Substitutions in a minibinder against a Leifsonia GRAM domain-containing protein

The target is a GRAM domain-containing protein from Leifsonia.

Target sequence: MDEVWASESTLIAFDGRILEVFGLTDAQRMHIAFRPTITVGSKLVTIKPTSGARLSFFYDSARADDISAFAARVHAAHP

Starting binder sequence: SNPEARLELLFIRYEEGGFTIYDIVIQIGRVTIRARIPVPAEDKAMIARVEKDLEGYYAQLADLAEQVAAAGEATPAMVEEAKKIAEKMARLAN

Here is the predicted structure of the unmutated complex.
């Protein structure tokens, strides 16, 4: 299980098959088969799959490098 | 560390029943505010306008989040401001 806290309240987790986002709502899940792309913008992290829901959420700017490193690991697992 | 000194935001965009749906969740202190914007999926012009207007509103929410953090609390006035922004978001639907 690979994990990164985007803020004190938002956790992003990846087990090699399922990407999960825990925070303000029930956990949002995306299967790696949909090639979720994680973008670290100036105020928001955005997670966009080829099909399914797109997510955007506030993040702690001090964590931007850790989130970007996590994103690269998820992208490397894309089929 | 202190949930009462934070504003958090989640945007969810998904397709349902011929609509593109924007679900927005704002948590400011211990208050949760929700907005939902259904747009006909085929109305590309309206989708583009809604996406542009939402960029402006989440910039306003980011400014408010900075104010909450700087104050060390979400005051009633800040909560009311967040509610007004959410109401404006909800009115982006026809």
């Amino acid at each position: 299980m690979d994990e990164v806290w985007a803020s004190e309240s938002t956790l992003i987790a990846f087990d090699g098959r399922i990407l999960e986002v825990f925070g303000l709502t029930d956990a949002q899940r995306m299967h790696i088969a949909f090639r979720p792309t994680i973008t670290v913008g100036s105020k928001l992290v955005t997670i966009k799959p080829t099909s399914g829901a797109r997510l955007s959420f506030f993040y702690d700017s001090a964590r931007a490098d850790d989130i970007s490193a996590f994103a690269a690991r998820v992208h490397a697992a894309h089929p | 560390s202190n949930p009462e000194a934070r504003l958090e935001l989640l945007f969810i965009r998904y397709e349902e029943g011929g609509f593109t749906i924007y679900d927005i969740v704002i948590q400011i202190g211990r208050v949760t505010i929700r907005a939902r914007i259904p747009v006909p999926a085929e109305d590309k012009a309206m989708i583009a306008r809604v996406e542009k207007d939402l960029e402006g509103y989440y910039a306003q929410l980011a400014d408010l989040a900075e104010q909450v953090a700087a104050a060390g609390e979400a005051t009633p006035a800040m909560v009311e401001e967040a509610k007004k922004i959410a109401e404006k978001m909800a009115r982006l639907a026809n």

All structures and binding changes described here come from computational prediction, not from measurement.

Q: Binder E51, in the first helix, forms a salt bridge with target R54. What does E51→W do?

A: It is predicted to impair binding. Tryptophan finds no lasting contact, and a second salt bridge, from binder E66 to target K43, also disappears. Losing these charge pairs probably explains the decline.

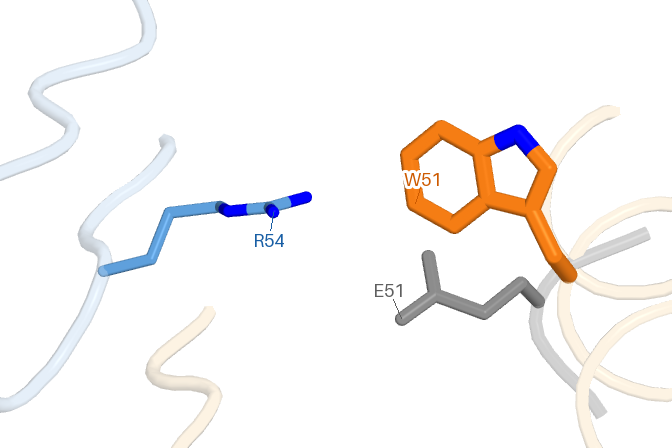
E51→W near target R54, with the old side chain in gray, the new one in orange and target residues in blue. Dashes in these pictures mark polar contacts in a single prediction; the text counts only contacts that most of the models share.

Q: Binder F11, in the first strand, rests against target S56 and shares a backbone hydrogen bond with it. How does F11→W fare?

A: Predicted binding is about the same, so phenylalanine stays. Tryptophan keeps both interactions and also reaches target R54, but the extra contact seems to add little.

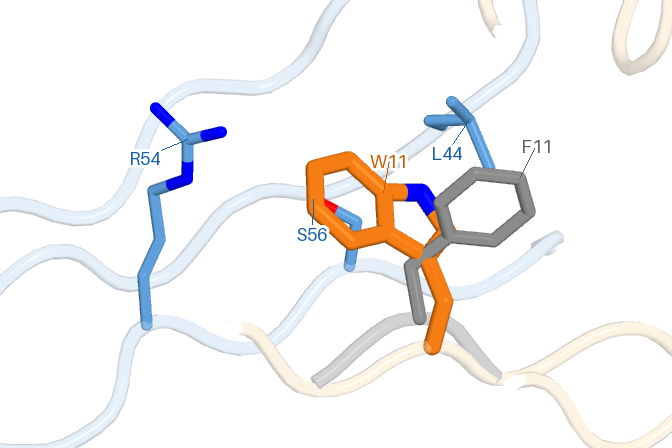
F11→W with target L44, R54 and S56.

Q: In the same strand, binder E8 touches target S9 and L24 and hydrogen-bonds to the serine. What follows from E8→T?

A: The substitution is expected to reduce affinity sharply. Threonine retains only the contact with target L24. Its short, branched, neutral side chain may be poorly suited to engaging target S9.

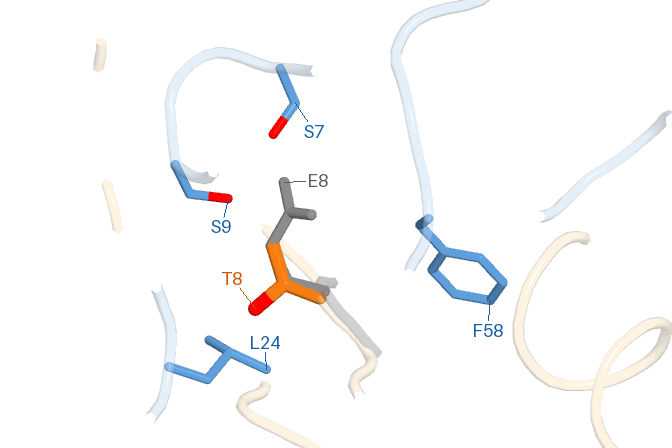
E8→T with target S7, S9, L24 and F58.

Q: Binder Y58, in the first helix, lies against target L44. What happens with Y58→F?

A: This variant is predicted to diminish binding. The new ring only grazes the target's L44 and F58. Since the two side chains differ by just a hydroxyl, that group probably helps seat the tyrosine against the target.

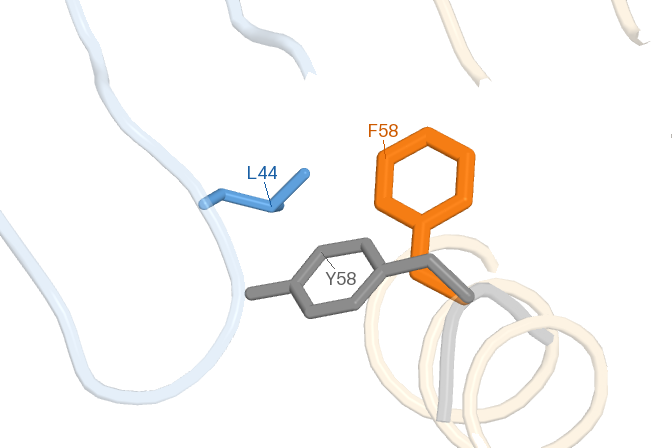
Y58→F beside target L44.

Q: Binder R13, in the first strand, shares a backbone hydrogen bond with target R54 and leans on it, bringing two positive charges close. What is the effect of R13→Y?

A: It is predicted to impair binding severely. Tyrosine keeps the hydrogen bond and the packing while removing the like charge, so the contacts do not explain the loss.

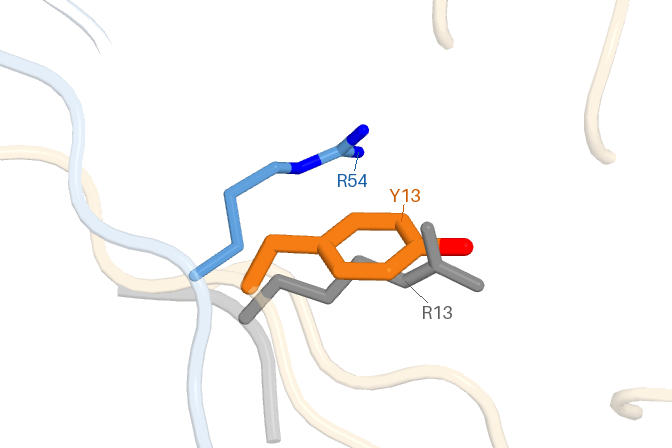
R13→Y beside target R54.

Q: Binder Y22, in the second strand, only brushes target R54. How does Y22→E turn out?

A: It is expected to reduce affinity greatly, and the binder can no longer be placed reliably on the target. Given how little tyrosine touches the target, it may matter mainly by supporting the binder's own fold.

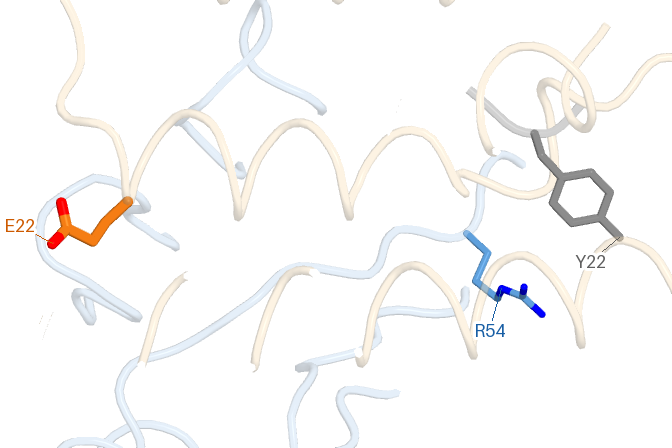
Y22→E near target R54, with the variant overlaid on the earlier design's pose.

Q: Binder I12, in the first strand, nestles against target Q28 and L55. What comes of I12→N?

A: The change is predicted to diminish binding drastically, leaving the bound arrangement uncertain. Asparagine is polar and less suited to strands than isoleucine, so it may disturb both the nonpolar packing and the strand pairing.

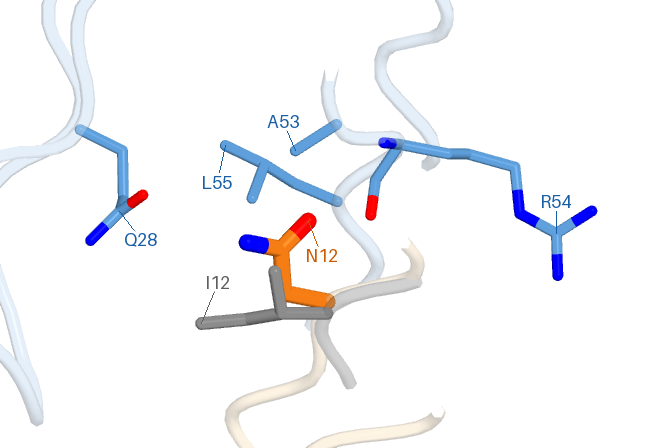
I12→N overlaid on the earlier design's pose, with target Q28, A53, R54 and L55.

Q: Binder A65, in the first helix, makes only glancing contact with target F58. What does A65→R do?

A: It is predicted to improve binding, and this variant becomes the running best. Arginine lies against target F58, hydrogen-bonds to the backbone of target Y59 and forms a salt bridge with target D60. Its long stem and charged tip appear to match a patch where an aromatic ring adjoins an acid.

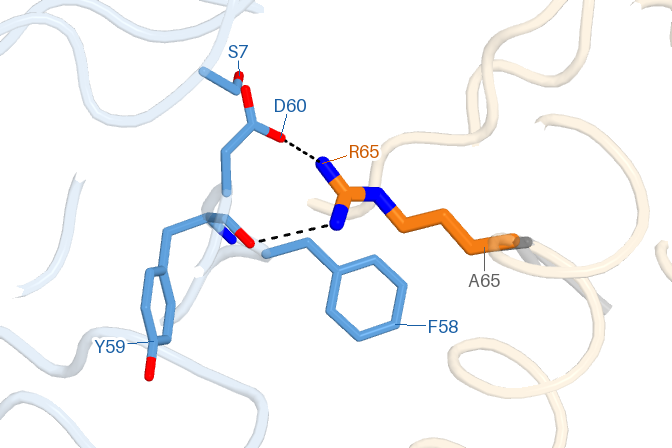
A65→R with target S7, F58, Y59 and D60.

Q: With binder R65 now engaging target F58, Y59 and D60, how does R65→F compare?

A: It is expected to reduce affinity steeply, so arginine stays. Phenylalanine still meets target F58 but cannot supply the hydrogen bond or salt bridge, which likely accounts for part of the drop. Binder R6 also loses its hold on target E8, and binder L7 parts from target F58.

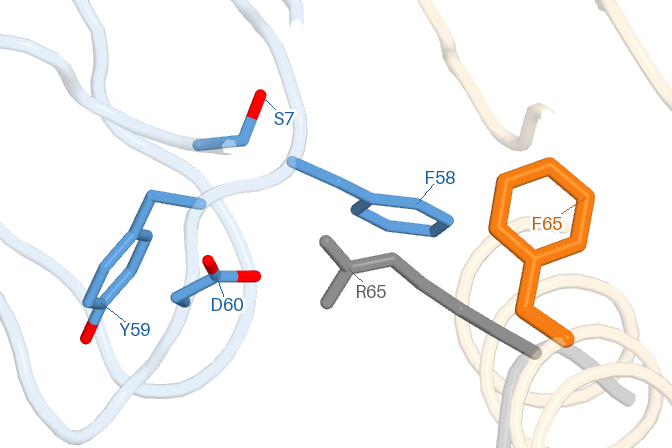
R65→F with target S7, F58, Y59 and D60.

Q: Binder R13 still sits against target R54, backbone bonded to backbone and like charges close together. What happens with R13→E?

A: The substitution is predicted to boost binding and joins R65 in the running best. Glutamate preserves the backbone bond and packing and adds a salt bridge with target R54. Turning repulsion into attraction is the likely benefit, even though binder L10 loses contact with target T25.

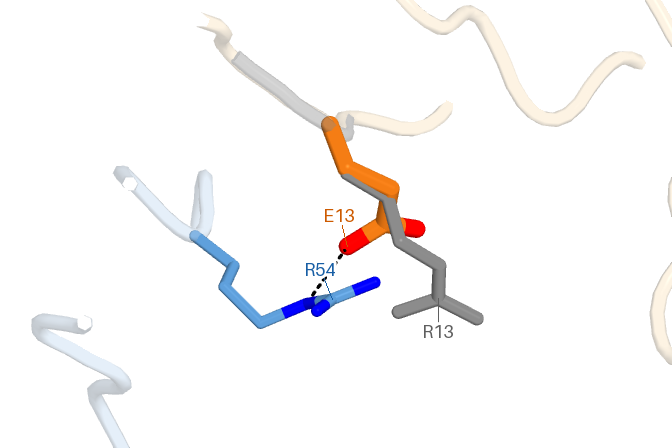
R13→E beside target R54.

Q: Binder A62, in the first helix, touches target K43 and F58. What is the result of A62→W?

A: Expected affinity hardly moves, and alanine is retained. Tryptophan touches the same two residues. Binder F11 gains contact with target L44, while binder I12 parts from target L55 and binder R65 loses its bond to target Y59, so gains and losses may cancel.

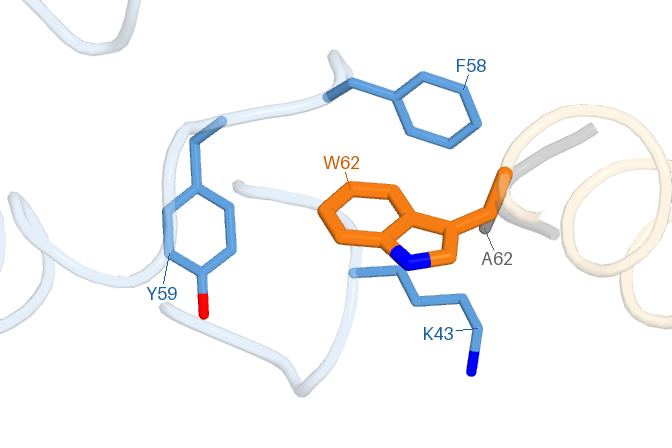
A62→W with target K43, F58 and Y59.

Q: Binder V25, in the second strand, rests on target L24 and T25. How does V25→E fare?

A: It is predicted to impair binding. Glutamate keeps both contacts and hydrogen-bonds to target T25, and binder R6 gains a bond to target S9, but binder L10 loses target L24. Placing a charge beside that leucine may cost more than the new bonds return.

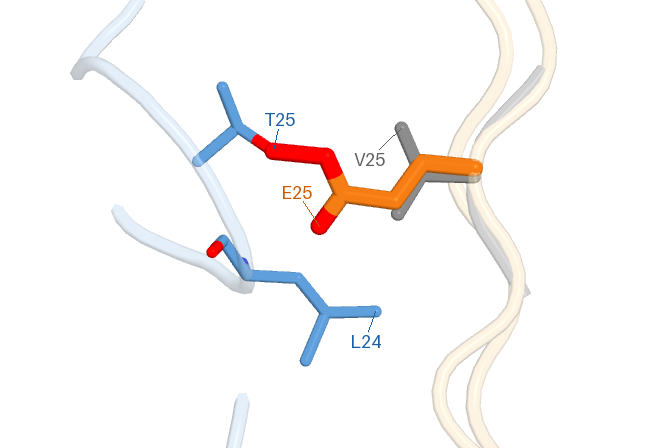
V25→E with target L24 and T25.

Q: Binder R34, in the third strand, has no consistent contact with the target. What does R34→W change?

A: Predicted binding stays level, and the substitution is not carried forward. Tryptophan also fails to engage the target, probably because the position lies outside the interface. Binder L10 and F11 gain contacts with target T25 and R54, respectively, without evident benefit.

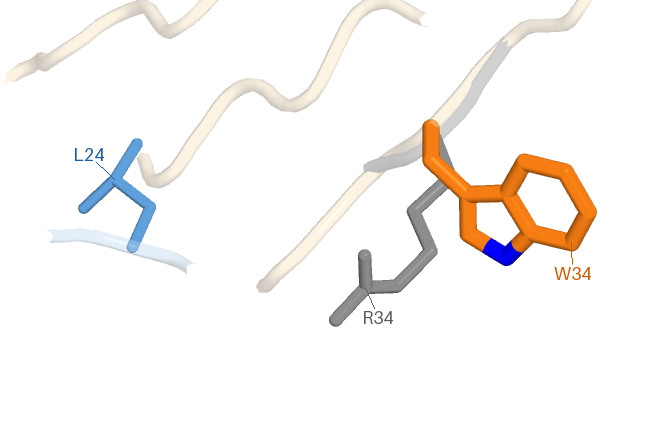
R34→W with target L24.

Q: In the running best, binder E8 touches target S9 and L24 and lies near the like charge of target D60. What follows from E8→D?

A: Affinity is expected to remain similar, so glutamate stays. Aspartate touches the same two residues and hydrogen-bonds to target S9. Set beside the threonine variant, this suggests that either acid can maintain a useful contact with that serine.

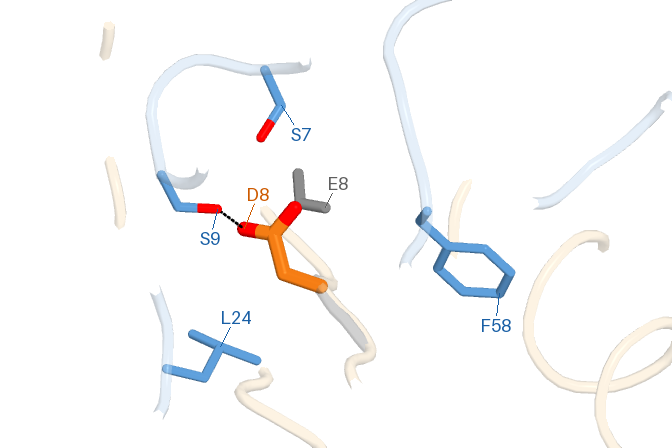
E8→D with target S7, S9, L24 and F58.

Q: Binder R65 continues to contact target F58, Y59 and D60. With binder E13 in place, what does R65→A do?

A: Restoring alanine is predicted to diminish binding. It holds none of the three contacts. Elsewhere, binder L10 reaches target L55, binder E8 is no longer near target D60, and binder E13 loses its packing against target R54. Arginine's interactions evidently still matter in this background, and it is kept.

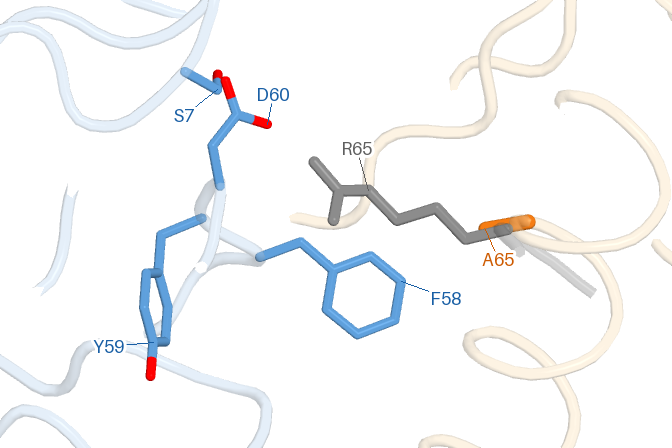
R65→A with target S7, F58, Y59 and D60.

Q: Binder S1, in the loop that begins the chain, makes a backbone hydrogen bond to target E8. How does S1→H turn out?

A: Binding is predicted to be essentially unchanged, and serine remains. Histidine makes no stable contact, suggesting that the bond at this probably mobile chain end contributes little.

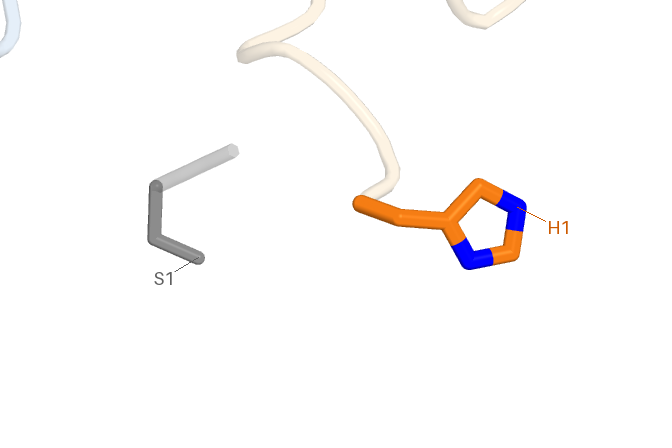
S1→H, with the old binder overlaid on the new pose and no target residue close enough to draw.

Q: Binder F11 still lies against target S56, with a hydrogen bond between their backbones. What is the effect of F11→V?

A: It is expected to enhance affinity, and valine enters the running best. Only the backbone bond remains at this position. Binder L10 regains target T25 and binder A59 meets target K43, while binder E51 loses its salt bridge with target R54. Valine favors strands, and its smaller size may let neighboring residues settle better than either aromatic ring allows.

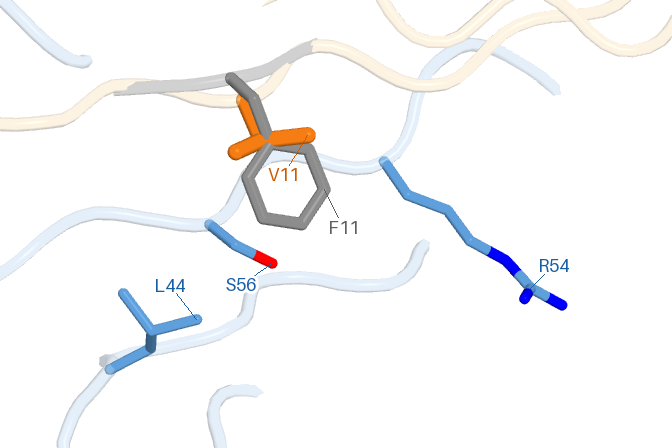
F11→V with target L44, R54 and S56.

Q: Binder Y14, in the first strand, touches target A53. What happens with Y14→E?

A: Predicted affinity is much the same, so tyrosine stays. Glutamate also touches target A53, implying that this contact does not require an aromatic ring.

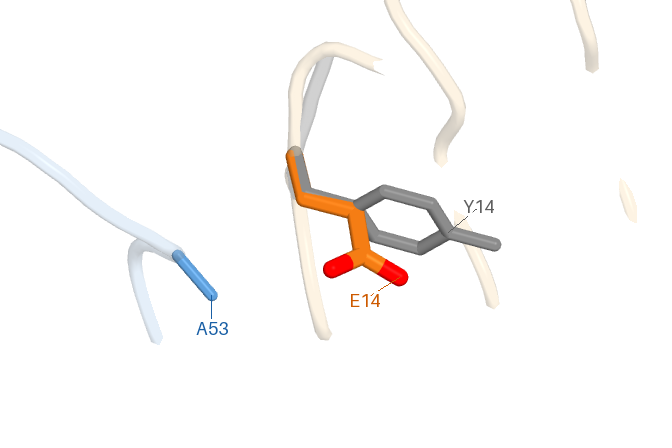
Y14→E beside target A53.

The best design overall combines A65→R, R13→E and F11→V. Together they are predicted to improve binding greatly over the start, and the interface is modelled with confidence.

Final binder sequence: SNPEARLELLVIEYEEGGFTIYDIVIQIGRVTIRARIPVPAEDKAMIARVEKDLEGYYAQLADLREQVAAAGEATPAMVEEAKKIAEKMARLAN

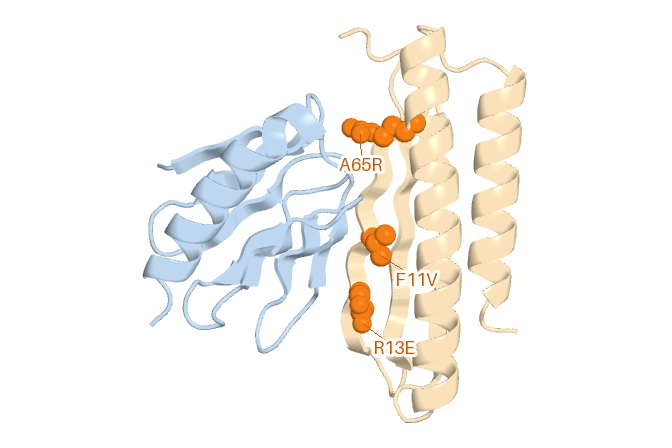
The whole final complex, with the target in pale blue, the binder in pale orange and side chains that differ from the start as orange spheres.

The predictions favor a binder whose first strand pairs with the target, through backbone hydrogen bonds from binder L9, V11 and E13 to target F58, S56 and R54, respectively. Along that strand they prefer an acid at position 8 near target S9, compact valine over an aromatic ring at 11, nonpolar isoleucine at 12 against target Q28 and L55, and glutamate at 13 opposite target R54. On the binder's helix they favor tyrosine at 58 against target L44 and arginine at 65 spanning target F58, Y59 and D60.

Binder positions 1, 14, 34 and 62 each tolerate the one substitution tried, with no predicted gain. The predictions argue against threonine at 8, asparagine at 12, tyrosine at 13, glutamate at 22 or 25, tryptophan at 51, phenylalanine at 58, and trading the arginine at 65 for a nonpolar side chain.